The surface that this nanobody covers on its target, a LAGLIDADG homing endonuclease domain-containing protein, is mostly helical and edged by loops. Alanines and a glycine lie among larger leucine and methionine side chains, forming a largely nonpolar patch with charged residues nearby.

Target sequence: MITEADREDVIWLAGLLEGEGTFDLHRGKYPRVRVAMCDRDVVGRAATLFGSTIRLTLKPAPFQATWHAEISGARAVEIMTAVLPHMGARRSAKIAEVLGRAAMRKETRGSIPGPRLTRPPGLLHSSK

Starting nanobody: QVQLVESGGGLVQPGGSLRLSCAASGFTVIAEIHTWVRQAPGKGPEWIAVIFGDRTFTRTDSTKGRFTISRDNAKNTLYLQMTSLKPEDTALYYCAKISTYEVLKVYRGPGTQVTVSS

Structure prediction before any mutation:
């Protein structure tokens, strides 16, 4: 459940993501939601709901510059969960695919020791 | 502590049916994202079905509508109903959950073997 967004924000975001959103896996592992449009105000609103910043990609004429917003990981899962009831069949299936592939991570078995997930990933050699 | 334990696998002839169960303990299944995943010998894992909230999804490309995921909240148990089984469905089947409160933490069971053979 997204506790920072009300129902109006979730419905608005679902409509945006139905038309302009991408759901995939960052680095093959982390659920990710992305949106890219020429309209800075629309992407900025999405970024606020994502809890992310925005980025501009310049393009040669006659093409307009494109604004981007994205989020990965736990927040992306929260967003996917919140918007799913409002998504059409194609996007719902894509979200399910992303979540299903995320569940195939081998490092996340049930009796796995919890301390590995409480430490910064980049500081581990193989285990502490 | 979180545990997921699968059962219901076995040897079945082509065209047969099986219902796999996933008993959960240490958490309540209602609030979590659950999946069924299979892994055939010598192949990578393949997700089969996802359930979260009251929404369910199954892969149509590999199962062609033959598999259904469900949840019994009173028994804290997930199910995978499999019908019209084929030799290609032979695999270790396991259930998993994705934590909604811990970043990318996935819990899974040891799995139950399904073998489809004459």
């Amino acid at each position: 459940m997204i506790t920072e967004a009300d129902r109006e924000d979730v419905i608005w975001l679902a409509g945006l993501l139905e038309g302009e959103g991408t759901f995939d896996l960052h680095r093959g592992k982390y659920p990710r939601v992305r949106v890219a449009m020429c309209d800075r105000d629309v992407v900025g609103r999405a970024a606020t709901l994502f809890g992310s910043t925005i980025r501009l990609t310049l393009k040669p004429a006659p093409f307009q510059a494109t604004w981007h917003a994205e989020i990965s990981g736990a927040r992306a899962v929260e967003i996917m969960t919140a918007v799913l009831p409002h998504m059409g069949a194609r996007r719902s299936a894509k979200i399910a695919e992303v979540l299903g592939r995320a569940a195939m991570r081998k490092e996340t078995r049930g009796s796995i020791p919890g301390p590995r997930l409480t430490r910064p990933p980049g500081l581990l050699h193989s285990s502490k | 502590q979180v545990q997921l334990v699968e059962s219901g696998g076995g040897l079945v002839q082509p065209g047969g049916s099986l219902r796999l169960s996933c008993a959960a303990s240490g958490f309540t299944v209602i609030a979590e994202i659950h999946t069924w995943v299979r892994q055939a010998p010598g192949k990578g894992p393949e997700w089969i079905a996802v359930i979260f909230g009251d929404r369910t999804f199954t892969r149509t490309d590999s199962t062609k509508g033959r598999f259904t995921i469900s949840r019994d909240n009173a028994k804290n148990t997930l199910y995978l109903q499999m019908t019209s089984l084929k030799p290609e469905d032979t695999a270790l089947y396991y259930c998993a959950k994705i934590s909604t409160y811990e970043v990318l933490k996935v819990y899974r069971g040891p799995g139950t073997q399904v073998t489809v053979s004459s």

All structures and binding effects described here are computed, and none is an experimental measurement. Residues are numbered sequentially along each chain, without an antibody numbering scheme.

At the start, the binder's framework residues V37, P45 and W47 gather around target M104. Its second complementarity-determining region (CDR2) brings F52, R55 and F57 against target L84, while CDR1 and CDR3 both reach target L99 and A103. Each trial mutates the template, meaning the best binder so far, and is compared with it.

## Trial 1: V103G

With V103G in CDR3, predicted affinity is much higher. The valine rests against target A74, whereas glycine has no lasting contact. The binder's neighboring L104 now takes up target A74 and V77, and its Y101 reaches target P120. Removing the branched side chain probably gives the loop the room or flexibility to seat its leucine. This variant becomes the template.

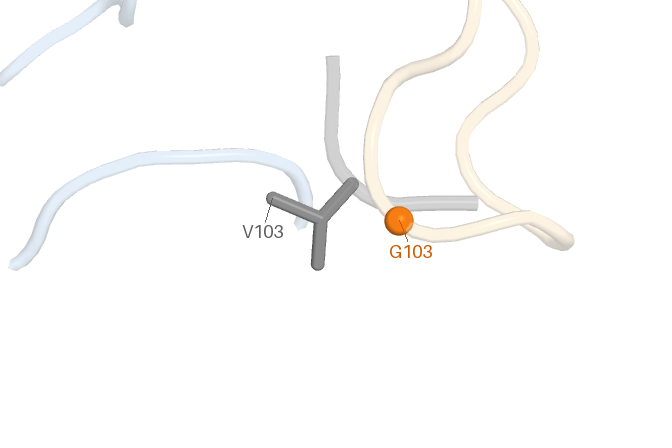
V103G, with the old residue in gray and the new in orange; target residues, blue in close-ups, are too distant to appear here. Here and below, any dashes link polar atoms that lie close in one sampled model; the discussion ignores those that don't recur across predictions.

## Trial 2: F57D+L104Q

F57D+L104Q, in CDR2 and CDR3, is predicted to weaken binding greatly. F57 lies across target L84, S92 and A96, and aspartate holds none of them. L104 touches target P31, G73, A74 and V77 and hydrogen-bonds through its backbone to target R105; glutamine keeps only V77. The binder docks differently. Polar groups likely suit these mostly nonpolar sites poorly, though the two effects cannot be separated.

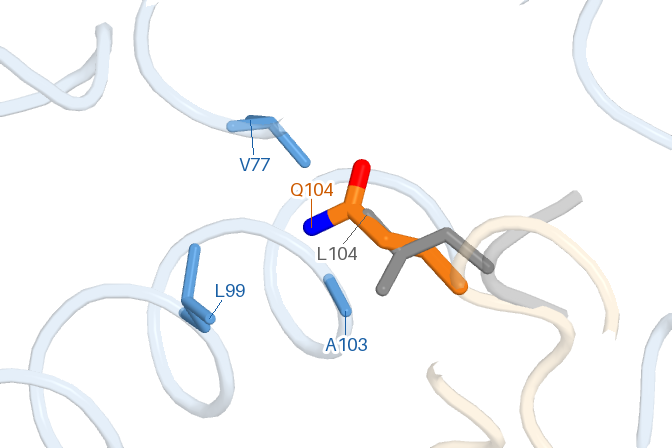
L104Q with target V77, L99 and A103, the old binder overlaid on the new pose.

## Trial 3: F57L+L104Q

F57L+L104Q makes the nanobody far less likely to bind, by the model. No reliable bound arrangement emerges, so there are no new contacts to interpret. Keeping position 57 hydrophobic is evidently not enough when glutamine occupies 104. Leucine may be a poor substitute for the ring, glutamine may be costly by itself, or both.

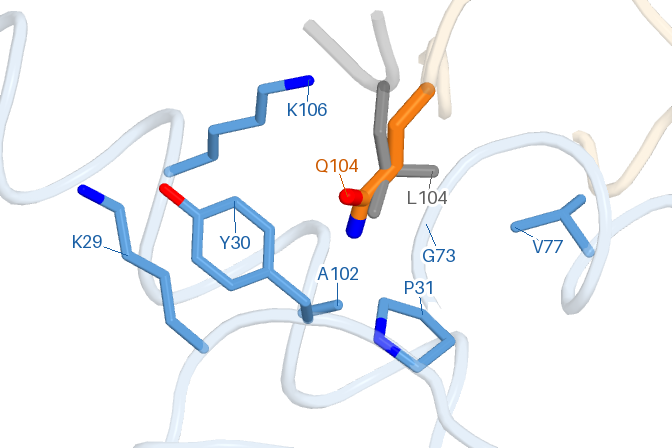
L104Q amid target residues including Y30, P31, G73 and V77.

## Trial 4: L104Y+V106N

Predicted binding is essentially unchanged by L104Y+V106N in CDR3. Tyrosine keeps the leucine's packing partners and adds target Y30, but loses the backbone hydrogen bond to target R105. Position 106 trades contact with target A103 for hydrogen bonds to the backbone of target A102 and R105. Gains and losses appear to balance, and the template stays.

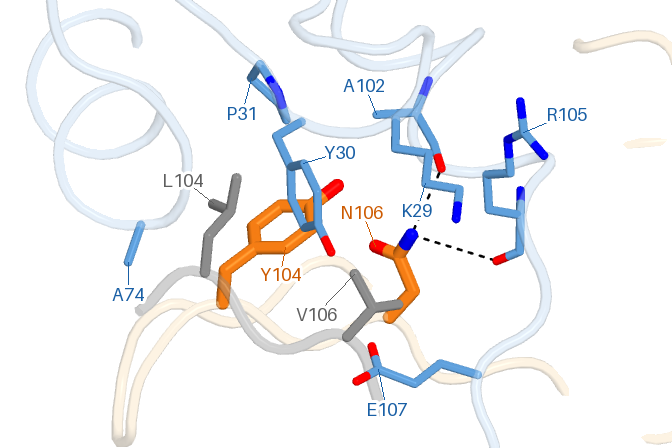
L104Y+V106N with target Y30, P31, A74, A102 and R105.

## Trial 5: T35G

Computed binding goes down sharply with T35G in CDR1. Threonine meets target A103, and glycine has no side chain to replace that contact. The binder shifts and forms new hydrogen bonds elsewhere, but its R55 loses one to the backbone of target L84. Threonine probably fills space beside the small alanine, and it may also steady the binder's own strand.

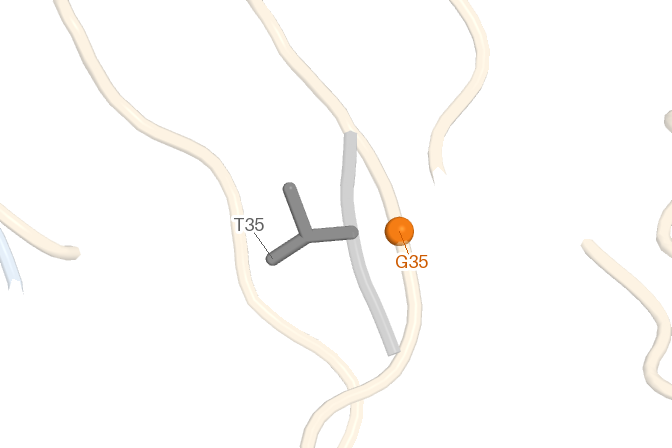
T35G, the old binder overlaid on the new pose, with no target residue near enough to draw.

## Trial 6: F52V

F52V in CDR2 is predicted to strengthen binding greatly. Phenylalanine contacts target T81, L84, I95 and L99; valine keeps all but I95. The pose adjusts, and binder L104 leaves target V77. Since no contact is added, a plausible reading is that the ring is too bulky for the binder to settle comfortably against the helices. F52V joins V103G in the template.

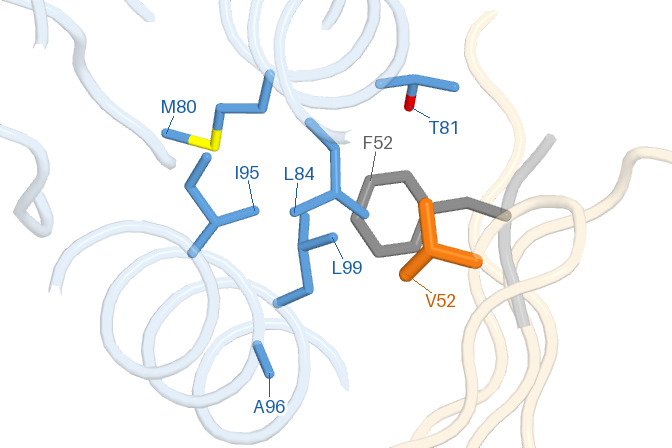
F52V with target T81, L84, I95, A96 and L99.

## Trial 7: A31D+F57R

Predicted affinity is much lower for A31D+F57R. In CDR1, A31 only grazes target K128, and aspartate has no stable partner. In CDR2, arginine gives up the ring's contacts with target L84 and A96, lying instead against target A89 and S92 and hydrogen-bonding to the M87 backbone. The binder adopts another pose. Loss of the ring is the likelier cause, although the pair does not isolate it.

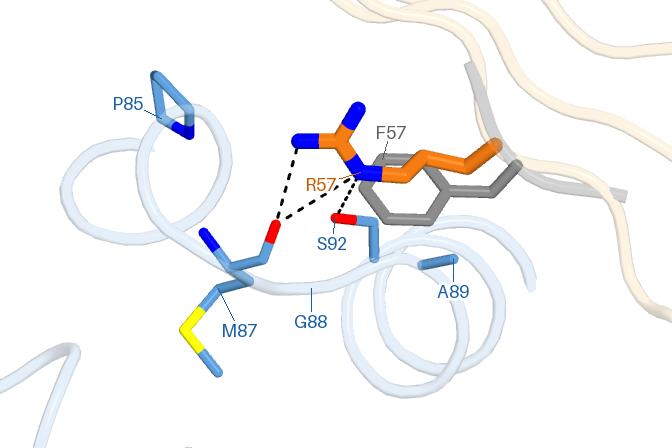
F57R with target M87, A89 and S92, the old binder overlaid on the new pose.

## Trial 8: Y101V

Y101V in CDR3 leaves computed binding about level. Tyrosine leans on target P120, while valine makes no persistent contact. The ring's contact with proline therefore seems to contribute little. The template keeps its tyrosine.

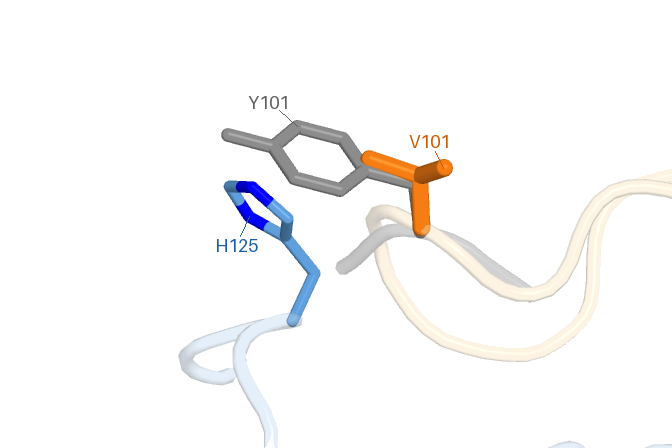
Y101V with target H125, the old binder overlaid on the new pose.

## Trial 9: I98L

With I98L in CDR3, predicted affinity stays about the same. Both isomers touch target L99, but leucine exchanges target A103 for A102. Binder V106 also gains backbone hydrogen bonds to target T108, without evident net benefit. Either branching pattern seems to suit this nonpolar spot, and the mutation is not carried forward.

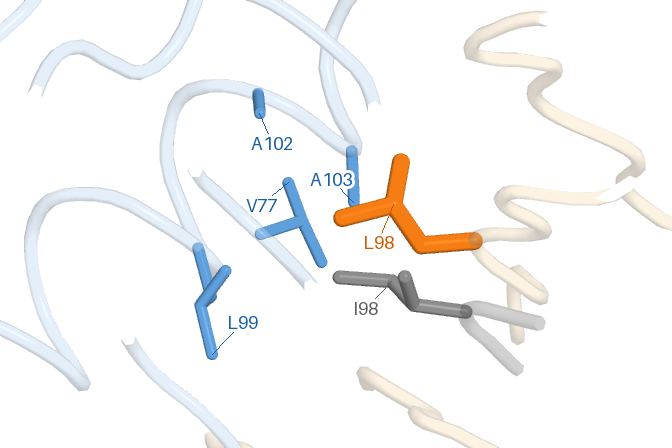
I98L with target V77, L99, A102 and A103.

## Trial 10: V52I+Y101D

V52I+Y101D has no appreciable effect on predicted binding. Isoleucine retains target T81, L84 and L99 and adds A96, while aspartate lets go of target P120 and the pose shifts. Position 52 appears to have room for one more carbon, at least in this pairing. The template stands.

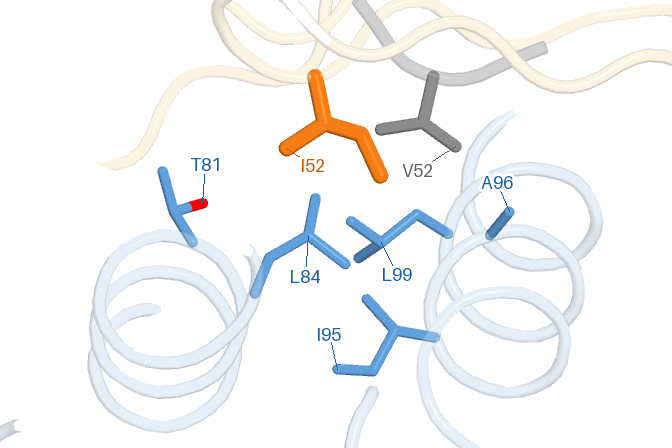
V52I with target T81, L84, A96 and L99.

## Trial 11: V106D+Y107W

Predicted binding is reduced by V106D+Y107W in CDR3. Aspartate replaces valine's contact with target A103 by a salt bridge to target R105, and neither aromatic residue at 107 engages the target steadily. As the binder shifts, its V52 loses target L99. The salt bridge may not repay the cost of stripping water from a charge, but the tryptophan could also be responsible.

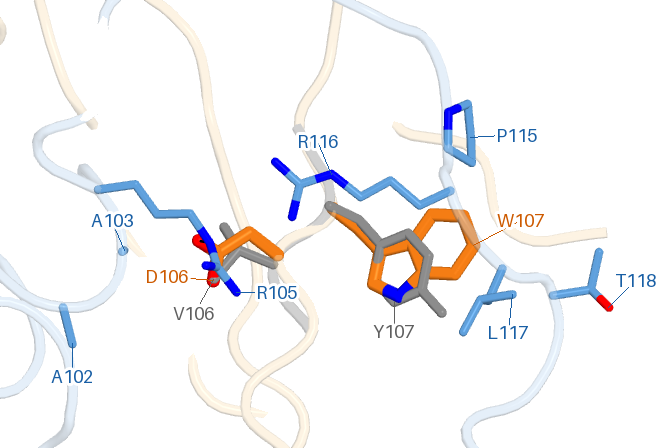
V106D+Y107W with target A103, R105, P115 and L117, the old binder overlaid on the new pose.

## Trial 12: I33F+Y101Q

The I33F+Y101Q variant is less likely to bind, by the model. In CDR1, phenylalanine keeps isoleucine's contact with target L99 and adds T81; in CDR3, glutamine loses target P120. The pose shifts, and binder V52 and I98 both part from target L99. Because other replacements at 101 are tolerated, crowding by the new ring is the more probable explanation.

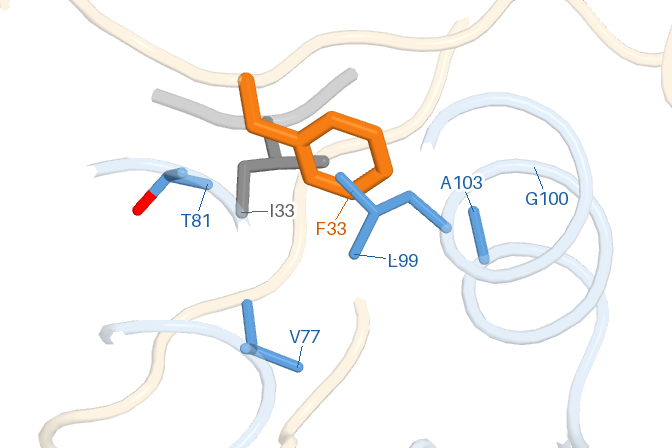
I33F with target V77, T81, L99 and A103.

## Trial 13: Y101D

Computed binding holds steady with Y101D alone. Aspartate swaps the contact with target P120 for a salt bridge to target R119, while binder I33 and V52 slip away from target L99. The ion pair may offset those losses or simply matter little. The template is retained.

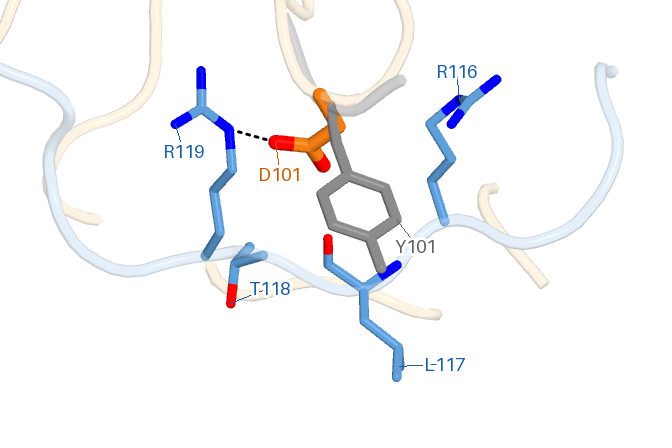
Y101D with target R116, L117, T118 and R119, the old binder overlaid on the new pose.

## Trial 14: I98L+Y101L

I98L+Y101L is about as likely to bind as the template, by the model. In a shifted pose, L98 keeps target L99 and A103 and adds A102, while L101 loses target P120. This agrees with the tolerance already seen at both positions, and neither mutation is kept.

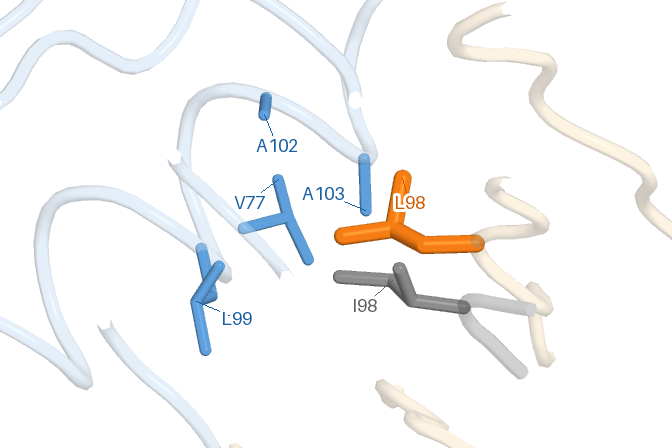
I98L beside target V77, L99, A102 and A103.

## Trial 15: V50W

V50W in CDR2 lowers predicted affinity steeply. Valine only brushes target A96 and G100. Tryptophan does press against A96, but the whole binder sits differently. The light contact probably reflects a narrow gap over the helix, too small for an indole ring.

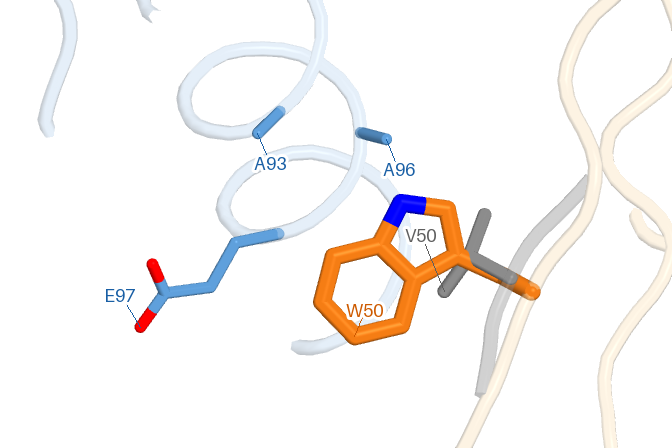
V50W with target A93, A96 and E97, the old binder overlaid on the new pose.

## Trial 16: E32S+H34M

Predicted binding is improved by E32S+H34M in CDR1. Neither position has a lasting target contact before or after, so direct contacts do not explain the result. The pose shifts: binder V106 gains backbone hydrogen bonds to target T108, and binder R108 meets target E107. Meanwhile binder I33 and V52 lose target L99, and V52 also loses target T81. An indirect effect on loop shape is possible, with neither mutation separately accountable. Both enter the template.

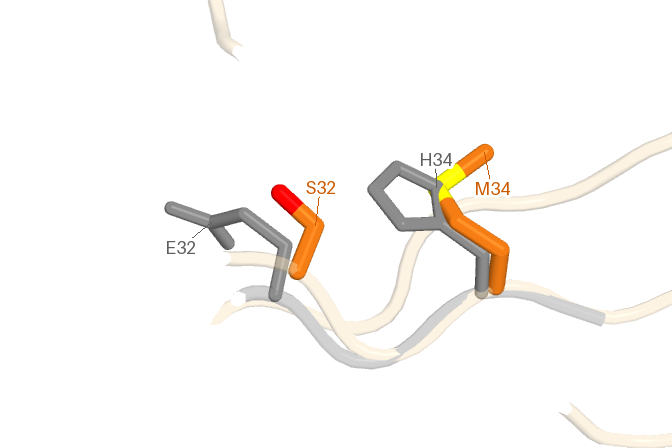
E32S+H34M, with no target residue near enough to draw.

## Trial 17: R55S+L104I

With R55S+L104I, in CDR2 and CDR3, computed binding goes far down. The long arginine side chain lies against target L84, whereas serine only skims target A89 and S92. Isoleucine keeps target P31 but exchanges G73, A74 and R105 for V77 and A103, and the binder docks in another way. Lost cover over L84, altered branching at binder position 104, or both may be the cause.

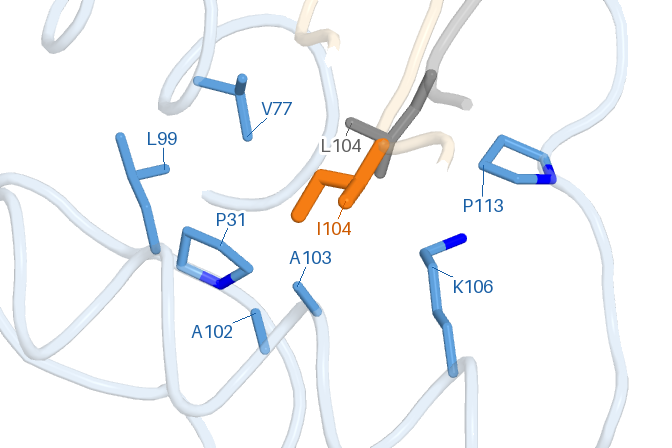
L104I with target P31, V77 and A103, the old binder overlaid on the new pose.

## The resulting design

The best design overall carries E32S+H34M+F52V+V103G. Its predicted affinity is much higher than that of the starting nanobody, and its interface is modelled with confidence.

Final sequence: QVQLVESGGGLVQPGGSLRLSCAASGFTVIASIMTWVRQAPGKGPEWIAVIVGDRTFTRTDSTKGRFTISRDNAKNTLYLQMTSLKPEDTALYYCAKISTYEGLKVYRGPGTQVTVSS

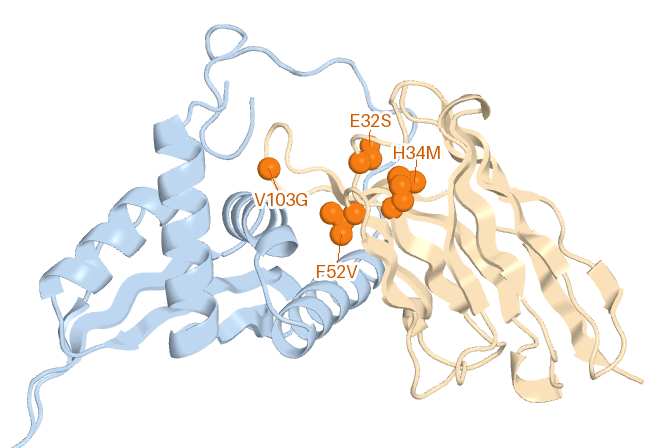
The final complex, with the target in pale blue, the binder in pale orange and side chains that differ from the start as orange spheres.

The predictions favor a binder that covers the target helices with closely fitted, mostly nonpolar side chains. Binder V37, P45 and W47 surround target M104, although no trial varies them. Binder T35 meets target A103, and either isoleucine or leucine at 98 covers target L99. Aromatic F57 and long R55 lie over target L84, while L104 sits by target P31 and A74, where tyrosine also serves when paired with V106N. The evidence for positions 55, 57 and 104 comes only from paired mutations.

Around these contacts, the model prefers glycine at binder position 103, a compact aliphatic residue at 52, and serine at 32 together with methionine at 34. Position 101 accepts varied chemistry. The changes to avoid are large rings at 50, 52 and probably 33, glycine at 35, and probably charged residues at 57 or glutamine at 104. Variants with new salt bridges to the target bring no predicted gain, so shape and nonpolar fit appear to be the better guides on this surface.